# Substitutions in a minibinder against ribosome-recycling factor

The target is ribosome-recycling factor from Porphyromonas gingivalis.

Target sequence: MEIKELIAKATANMEKAVEYLDEQLSHVRAGKASPKLLDGIMVMYYGNATPLTQVASINTPDAKTIVVTPWERSLIKDIEKAIMDSPLGITPENNGELIRLGLPPLTEERRRQLVKQTKGDAEDAKVSVRNARRDAIDAIKKSVKTDGTPEDVAKDAEAEMQKVHDRYIKKIDELFAEKEKEIMTV

Starting binder sequence: MEIWERYKSLSPEEQDAYRREQARKIGSSYLEQQLKNIIRLVEEYEANPDDPQVRERARRNVHILKEFYELFYGNEEAEAYRLIEQLVALVDQ

Folding the sequences together gives this model.
Amino acid sequence: MEIKELIAKATANMEKAVEYLDEQLSHVRAGKASPKLLDGIMVMYYGNATPLTQVASINTPDAKTIVVTPWERSLIKDIEKAIMDSPLGITPENNGELIRLGLPPLTEERRRQLVKQTKGDAEDAKVSVRNARRDAIDAIKKSVKTDGTPEDVAKDAEAEMQKVHDRYIKKIDELFAEKEKEIMTV
Amino acid sequence: MEIWERYKSLSPEEQDAYRREQARKIGSSYLEQQLKNIIRLVEEYEANPDDPQVRERARRNVHILKEFYELFYGNEEAEAYRLIEQLVALVDQ
Repeated sequence: MEIKELIAKATANMEKAVEYLDEQLSHVRAGKASPKLLDGIMVMYYGNATPLTQVASINTPDAKTIVVTPWERSLIKDIEKAIMDSPLGITPENNGELIRLGLPPLTEERRRQLVKQTKGDAEDAKVSVRNARRDAIDAIKKSVKTDGTPEDVAKDAEAEMQKVHDRYIKKIDELFAEKEKEIMTV
Repeated sequence: MEIWERYKSLSPEEQDAYRREQARKIGSSYLEQQLKNIIRLVEEYEANPDDPQVRERARRNVHILKEFYELFYGNEEAEAYRLIEQLVALVDQ
């Protein structure tokens, strides 16, 4: 495998590590409103216990608010009662057309846990980036023996892999810092 | 099940104080009403163990609270979380 291909392979693997981290961070729950929070609420509809999602539209206009809009206005009092009777402990705000739910903030303990989880995910990504660099450097060194690659070409390639590695480590640090700031402000 | 049995042995005034103290300890006033709501459902289940609708309502709601607690409160070493786990075990039997 040519030196150029070894560098490209390692760079692609480092990019995958950063993309995976970005995906993991997108799933870190930072106390944001989600319709999933209402998944277990049942409303009596024509004598049947019916999931709330089947009798209402559930929207999240911002991170701390859930809005429930009944398909049929006549259901709004039944929906309000179902929410009041639920374990959420949230007093619904009923204006006659829709219901608003204000979510509590994360506790300090939950924020601490999420920051710790996020830091762990970032360190795992850095390990993957370091492994990709190490594998490339090992293959570059081997190519001197097996493919006759000049030693000065190999040394330049190793220096380039270090520069690429440092760039991806910095990107991981930036992703972590941005997520940490988000967790601390929710 | 020792936290649940201890709770049930408390007077109504002591139960109210207990729920307030648990909410204070974890840092969310929402927990006080949340516990009150699911405890009422679990007590209905214990009074009507042969009614599958009562059992399913208790089971569904205790699991919802457990998930909410994990998402928003996070302190799983706290007595309140251990109580919730005992209630999960009770309704899942």

All structures and binding outcomes described here are computed, and none has been measured.

## 1. N37D+I38R

In binder helix 3, Asn37 hydrogen-bonds to the backbone of target Ser86, and Ile38 rests against target Pro87. Against the starting design, N37D+I38R is predicted to give a far poorer binder. The variant has no reliable placement on the target. Aspartate cannot donate the hydrogen bond, and arginine brings charge to a nonpolar contact, so either could be responsible.

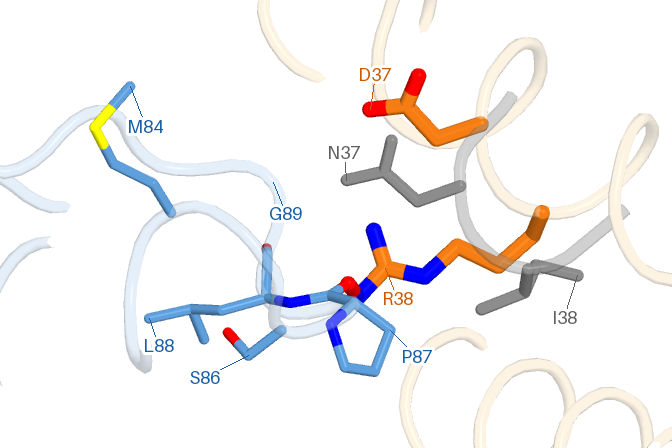
N37D+I38R near target Ser86, Pro87 and Leu88, with old side chains gray, new ones orange and target residues blue. The close-ups each come from a single predicted structure, whose polar contacts are dashed; the text counts only contacts that most of the models share.

## 2. Q34M+F72Q

Binder Gln34, in helix 3, touches target Leu88 and hydrogen-bonds to its backbone. Phe72, in binder helix 4, sits among target Gly31, Leu37, Leu103 and Pro104. Relative to the starting design, Q34M+F72Q weakens predicted binding. The new contacts are uncertain, but methionine lacks the bonding amide, and glutamine probably suits the nonpolar patch less well than a phenyl ring.

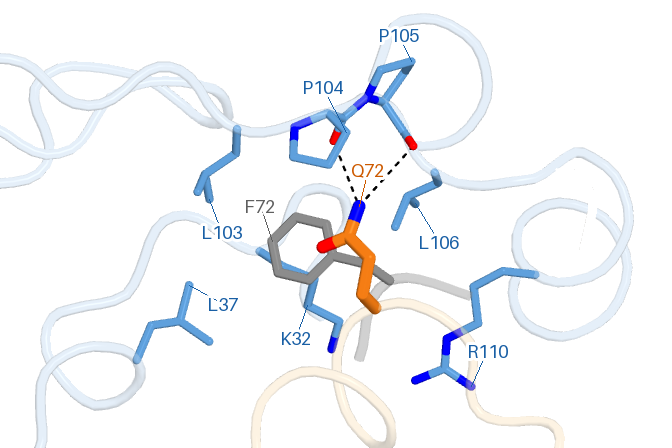
F72Q among target Leu37, Leu103 and Pro104.

## 3. F68E+N75D

Phe68, in binder helix 4, lies against target Leu88 and Pro104, while Asn75 in the following loop touches target Glu109. The F68E+N75D variant is expected to bind far less avidly than the starting design. No dependable bound arrangement emerges. Plausibly, one new carboxylate is costly to bury among hydrocarbons and the other is repelled by Glu109.

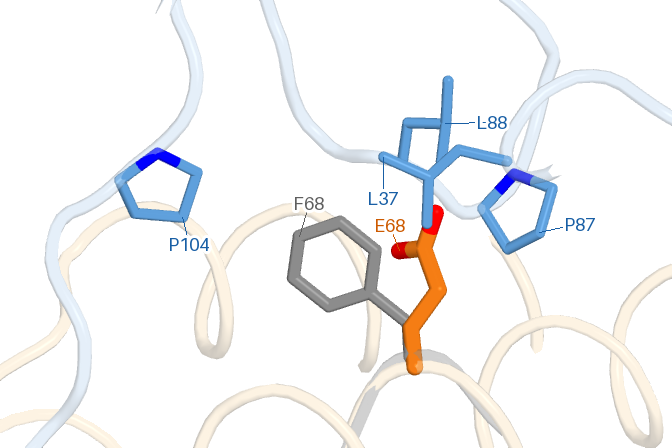
F68E overlaid on the earlier design's pose, beside target Leu88 and Pro104.

## 4. Y30M+F72D

Tyr30, in binder helix 3, contacts target Ile90 and Pro104 and hydrogen-bonds to the backbone of target Gly102. Binder Phe72 covers the adjoining nonpolar patch. Against the starting design, Y30M+F72D is predicted to leave a much weaker binder. Its position on the target is unresolved. Losing both rings probably removes considerable packing, for which a small, charged aspartate offers little compensation.

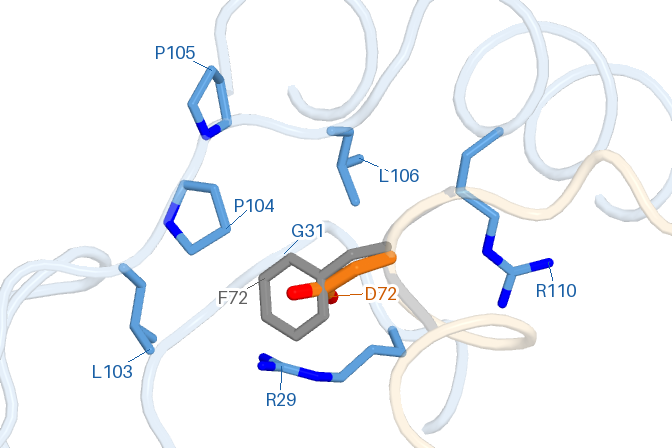
F72D overlaid on the earlier design's pose, near target Gly31, Leu103 and Pro104.

## 5. Q34N+Y73Q

Binder Gln34 bonds to the backbone of target Leu88. Tyr73, ending binder helix 4, leans on target Thr107 and hydrogen-bonds through its own backbone to target Thr107 and Arg110. Relative to the starting design, Q34N+Y73Q greatly reduces computed binding. The complex is too uncertain to assign contacts. Asparagine keeps an amide on a shorter stem, so losing the Tyr73 ring may matter more, although the pair cannot establish this.

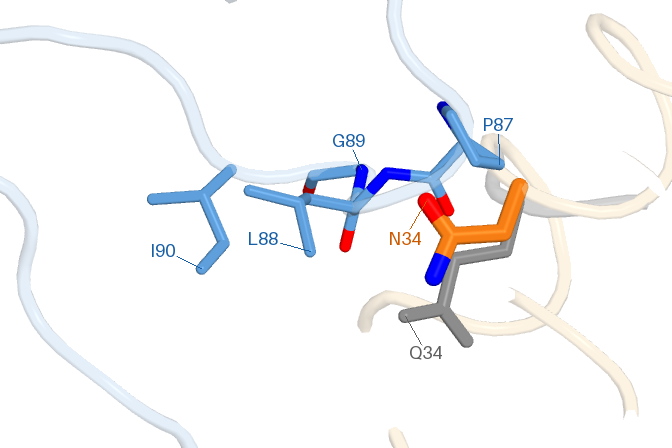
Q34N overlaid on the earlier design's pose, beside target Pro87 and Leu88.

## 6. Y30F+Y73E

Binder Tyr30 combines ring packing with a hydrogen bond to target Gly102, and binder Tyr73 meets target Thr107. The Y30F+Y73E variant is expected to bind less avidly than the starting design, which remains the best design so far. Its docking is again uncertain. Phenylalanine keeps the ring but lacks the bonding hydroxyl, while glutamate gives up aromatic surface, and either loss may contribute.

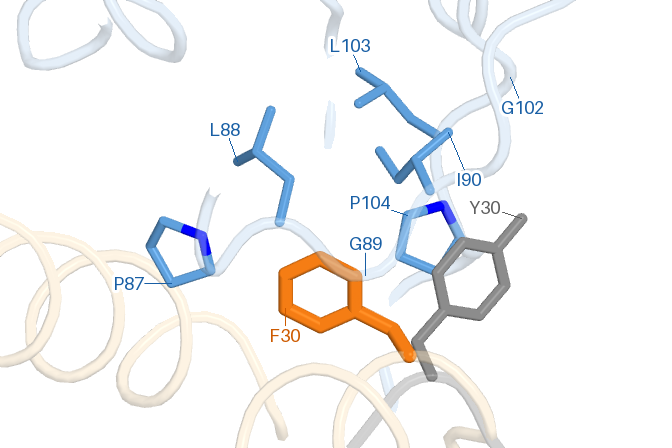
Y30F overlaid on the earlier design's pose, near target Ile90, Gly102 and Pro104.

## 7. R24E+K25E

Arg24 and Lys25, in binder helix 2, make no lasting contact with the target. Against the starting design, R24E+K25E is predicted to give a better binder, and both substitutions are carried forward.

Neither glutamate steadily engages the target, and a new contact between binder Gln34 and target Pro87 hardly explains the gain. One possibility is longer-range electrostatics, since a more negative binder may suit a site bearing target Arg29, Lys32, Lys36 and Arg110.

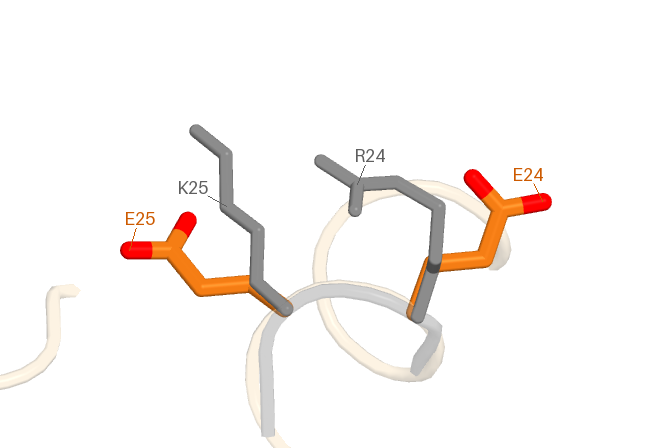
R24E+K25E, with no target residue close enough to be drawn.

## 8. N61V+E70L

In binder helix 4, Asn61 touches target Pro87, and the backbone of Glu70 hydrogen-bonds to target Arg110. Relative to the best design so far, N61V+E70L makes predicted binding far poorer.

Val61 still meets Pro87, but Leu70 only grazes Arg110. Binder Tyr30 loses its bond to target Gly102, and binder Gln34 and Arg60 lose their packing with target Pro87 and Met42, respectively. These scattered losses suggest that the more hydrophobic pair disturbs the fit of both helices.

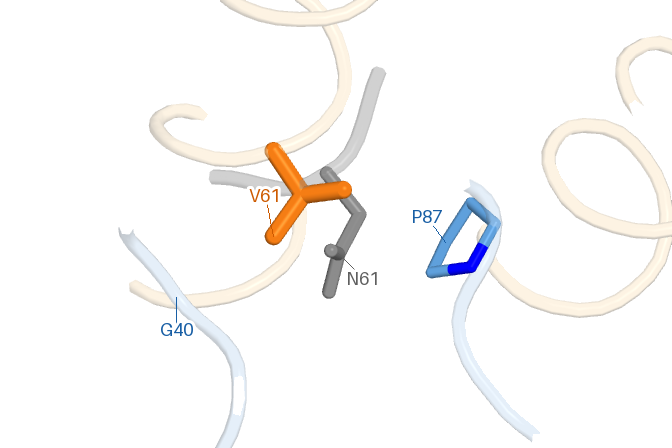
N61V beside target Gly40 and Pro87.

## 9. F72L+Y73H

Binder Phe72 nestles among target Gly31, Lys32, Leu37, Leu103 and Pro104, and both it and binder Tyr73 bond through their backbones to target Thr107. The F72L+Y73H variant is expected to bind far less avidly than the best design so far. No trustworthy complex results. Leucine is still nonpolar and histidine still aromatic, which suggests that size and shape matter at one or both positions.

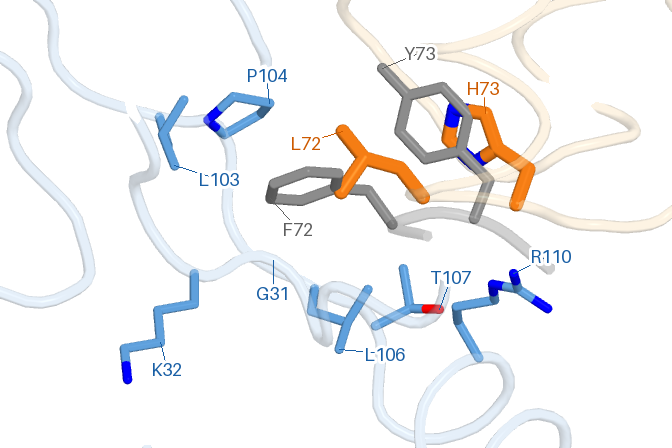
F72L+Y73H near target Leu103, Pro104 and Thr107.

## 10. L71E+G74E

Leu71, in binder helix 4, lies against target Arg29 and bonds through its backbone to target Arg110. In the next binder loop, the Gly74 backbone bonds to target Gln113. Against the best design so far, L71E+G74E is predicted to leave a far poorer binder. Its contacts cannot be assigned. Glycine may permit a turn at the helix end that glutamate resists, though its role is not isolated.

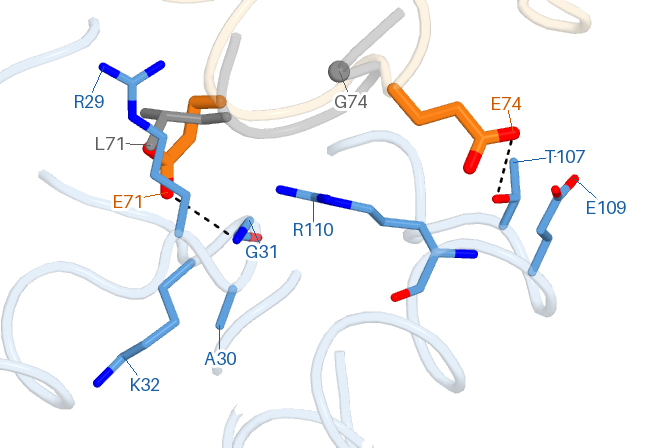
L71E+G74E near target Arg29, Glu109 and Arg110.

## 11. R40K+N61R

Arg40, in binder helix 3, hydrogen-bonds to the backbone of target Asp85, and binder Asn61 abuts target Pro87. Relative to the best design so far, R40K+N61R sharply lowers modelled binding. No well-defined orientation is found. Lysine may fall short of the backbone, or the bulky Arg61 may crowd the proline.

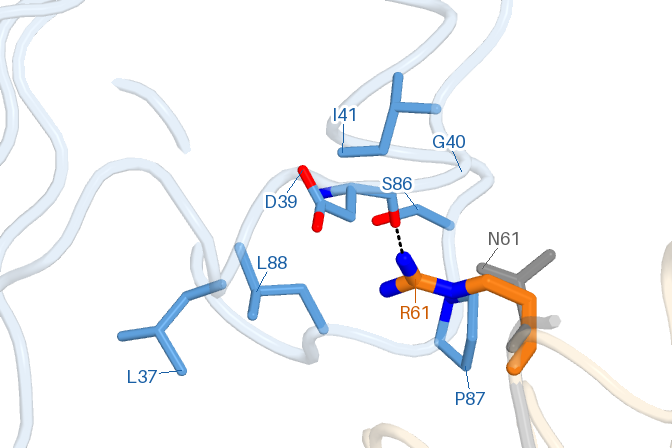
N61R near target Gly40, Ile41 and Pro87.

## 12. Y30W+L71E

Binder Tyr30 contacts target Ile90, Gly102 and Pro104, while binder Leu71 meets target Arg29. The Y30W+L71E variant is expected to bind much less avidly than the best design so far. There is no reliable structure to explain this. The larger indole may fit poorly where tyrosine sits, but the two effects cannot be separated here.

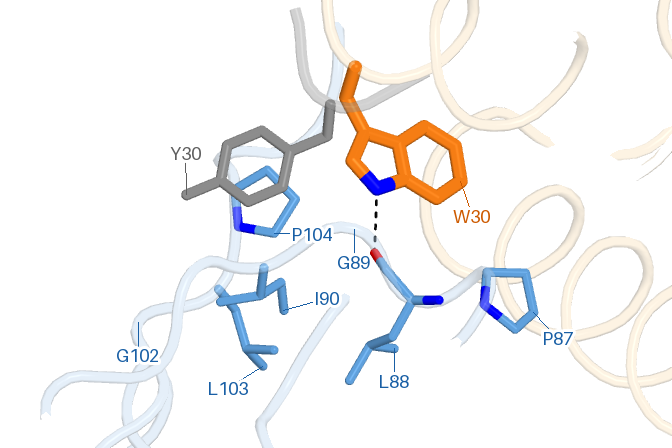
Y30W near target Ile90, Gly102 and Pro104.

## 13. F72H+Y73K

Binder Phe72 occupies the patch around target Leu37 and Leu103, with binder Tyr73 against target Thr107. Against the best design so far, F72H+Y73K is predicted to give a far weaker binder. The binding geometry is undetermined. A smaller, polar ring and a flexible cation probably cannot reproduce the packing of the original pair.

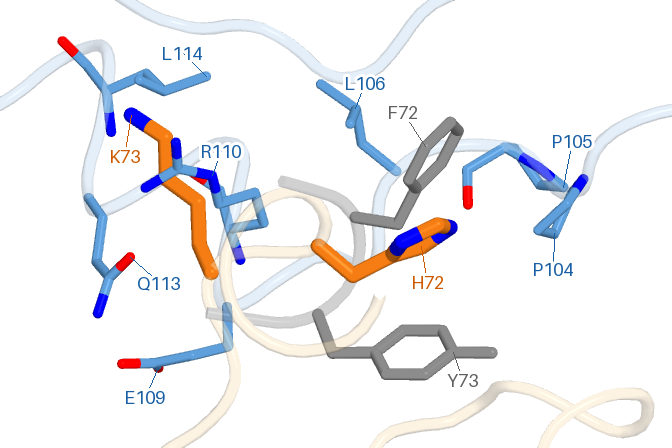
F72H+Y73K overlaid on the earlier design's pose, near target Pro104, Leu106 and Arg110.

## 14. Q34N+L71E

Binder Gln34 touches target Pro87 and Leu88 and bonds to the latter's backbone. Binder Leu71 presents a hydrocarbon side chain to target Arg29. Relative to the best design so far, Q34N+L71E improves predicted binding, and both substitutions are carried forward.

Asn34 hydrogen-bonds to the backbones of target Pro87 and Leu88. Glu71 forms salt bridges with target Arg29 and Arg110 and bonds to the backbone of target Gly31. Binder Arg40 gains a salt bridge with target Asp85, although binder Tyr30 loses its contacts with target Ile90 and Gly102.

Charge pairing plausibly contributes to the gain. Because L71E also occurs in designs 10 and 12, their losses probably reflect G74E and Y30W, alone or in combination with it.

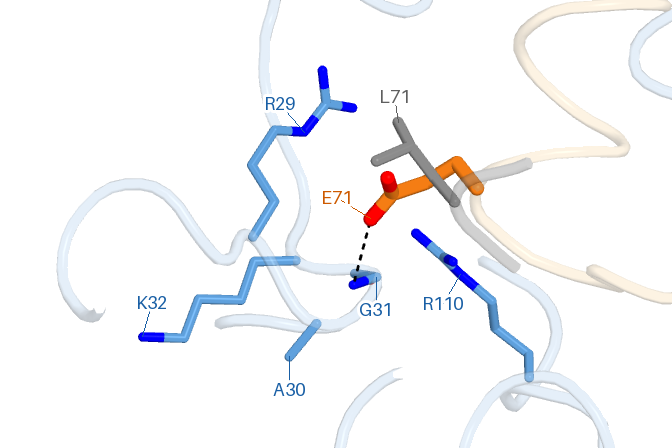
L71E beside target Arg29, Gly31 and Arg110.

## 15. N34Q+E67K

Binder Asn34 bonds to the target backbone at Pro87 and Leu88, while Glu67, in binder helix 4, has no persistent target partner. The N34Q+E67K variant is expected to bind more avidly than the best design so far, and replaces it.

The restored Gln34 again touches and bonds to target Leu88, and Lys67 just brushes target Asp39. The binder shifts, bringing its Gly27 into a backbone hydrogen bond with target Thr107 and its Tyr30 back against target Ile90. Binder Asn37 exchanges bonds to the backbones of target Met84 and Ser86 for one to Pro87. Reversing a negative charge near Asp39 may help, but neither substitution can take sole credit.

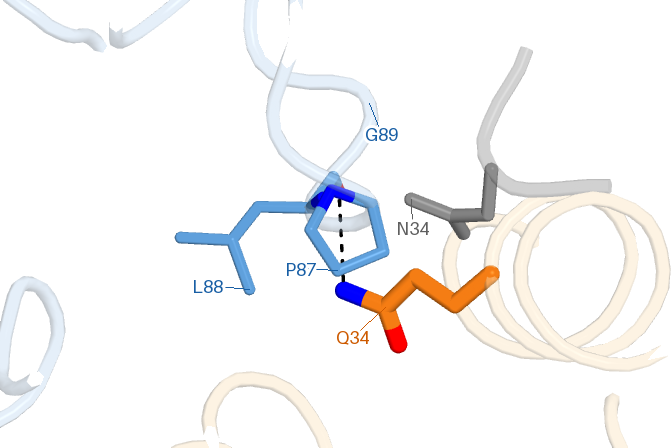
N34Q beside target Pro87, Leu88 and Gly89.

## 16. E25G+F68L

Binder Glu25 now makes glancing contact with target Arg110, and binder Phe68 rests against target Leu37 and Leu88. Against the best design so far, E25G+F68L is predicted to leave a far poorer binder, and neither substitution is kept.

Gly25 has no steady partner, and Leu68 touches target Pro87 and Leu88 but not Leu37. The binder moves again, losing the bond from its Gly27 to target Thr107. Leucine may be too small to replace the ring, while glycine removes a negative charge and may loosen helix 2.

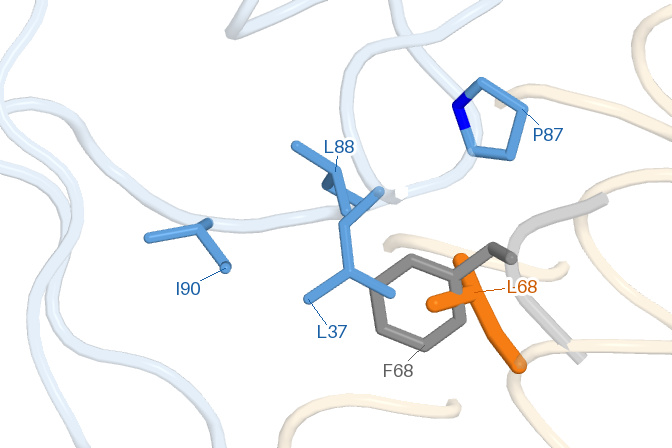
F68L among target Leu37, Pro87 and Leu88.

## The resulting design and the target's preferences

The best design overall is design 15, which carries R24E+K25E+E67K+L71E and is predicted to bind far better than the starting design.

Final binder sequence: MEIWERYKSLSPEEQDAYRREQAEEIGSSYLEQQLKNIIRLVEEYEANPDDPQVRERARRNVHILKKFYEEFYGNEEAEAYRLIEQLVALVDQ

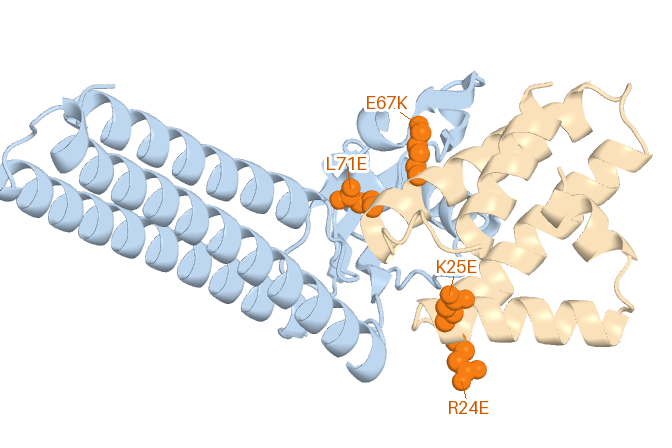
The whole final complex, with the target pale blue, the binder pale orange and side chains that differ from the start as orange spheres.

The predictions favor an aromatic core on binder helices 3 and 4. Tyr30 covers target Ile90 and Pro104, Phe68 meets target Leu37 and Leu88, Phe72 fills the patch at target Leu37 and Leu103, and Tyr73 lies against target Leu106. Beside this core, the binder's aliphatic Ile38 and Ile64 and compact Asn61 surround target Pro87, while amides at binder positions 34 and 37 bond to the nearby target backbone.

At the rim, the favored designs carry complementary charge: glutamate at binder position 71 facing target Arg29, lysine at 67 near target Asp39, and glutamates at 24 and 25. Since every substitution comes in a pair, these individual preferences remain inferences. The predictions argue against replacing the core aromatics, even with similar residues, against adding charge around target Pro87, and against the combinations that replace binder Glu70 or Gly74.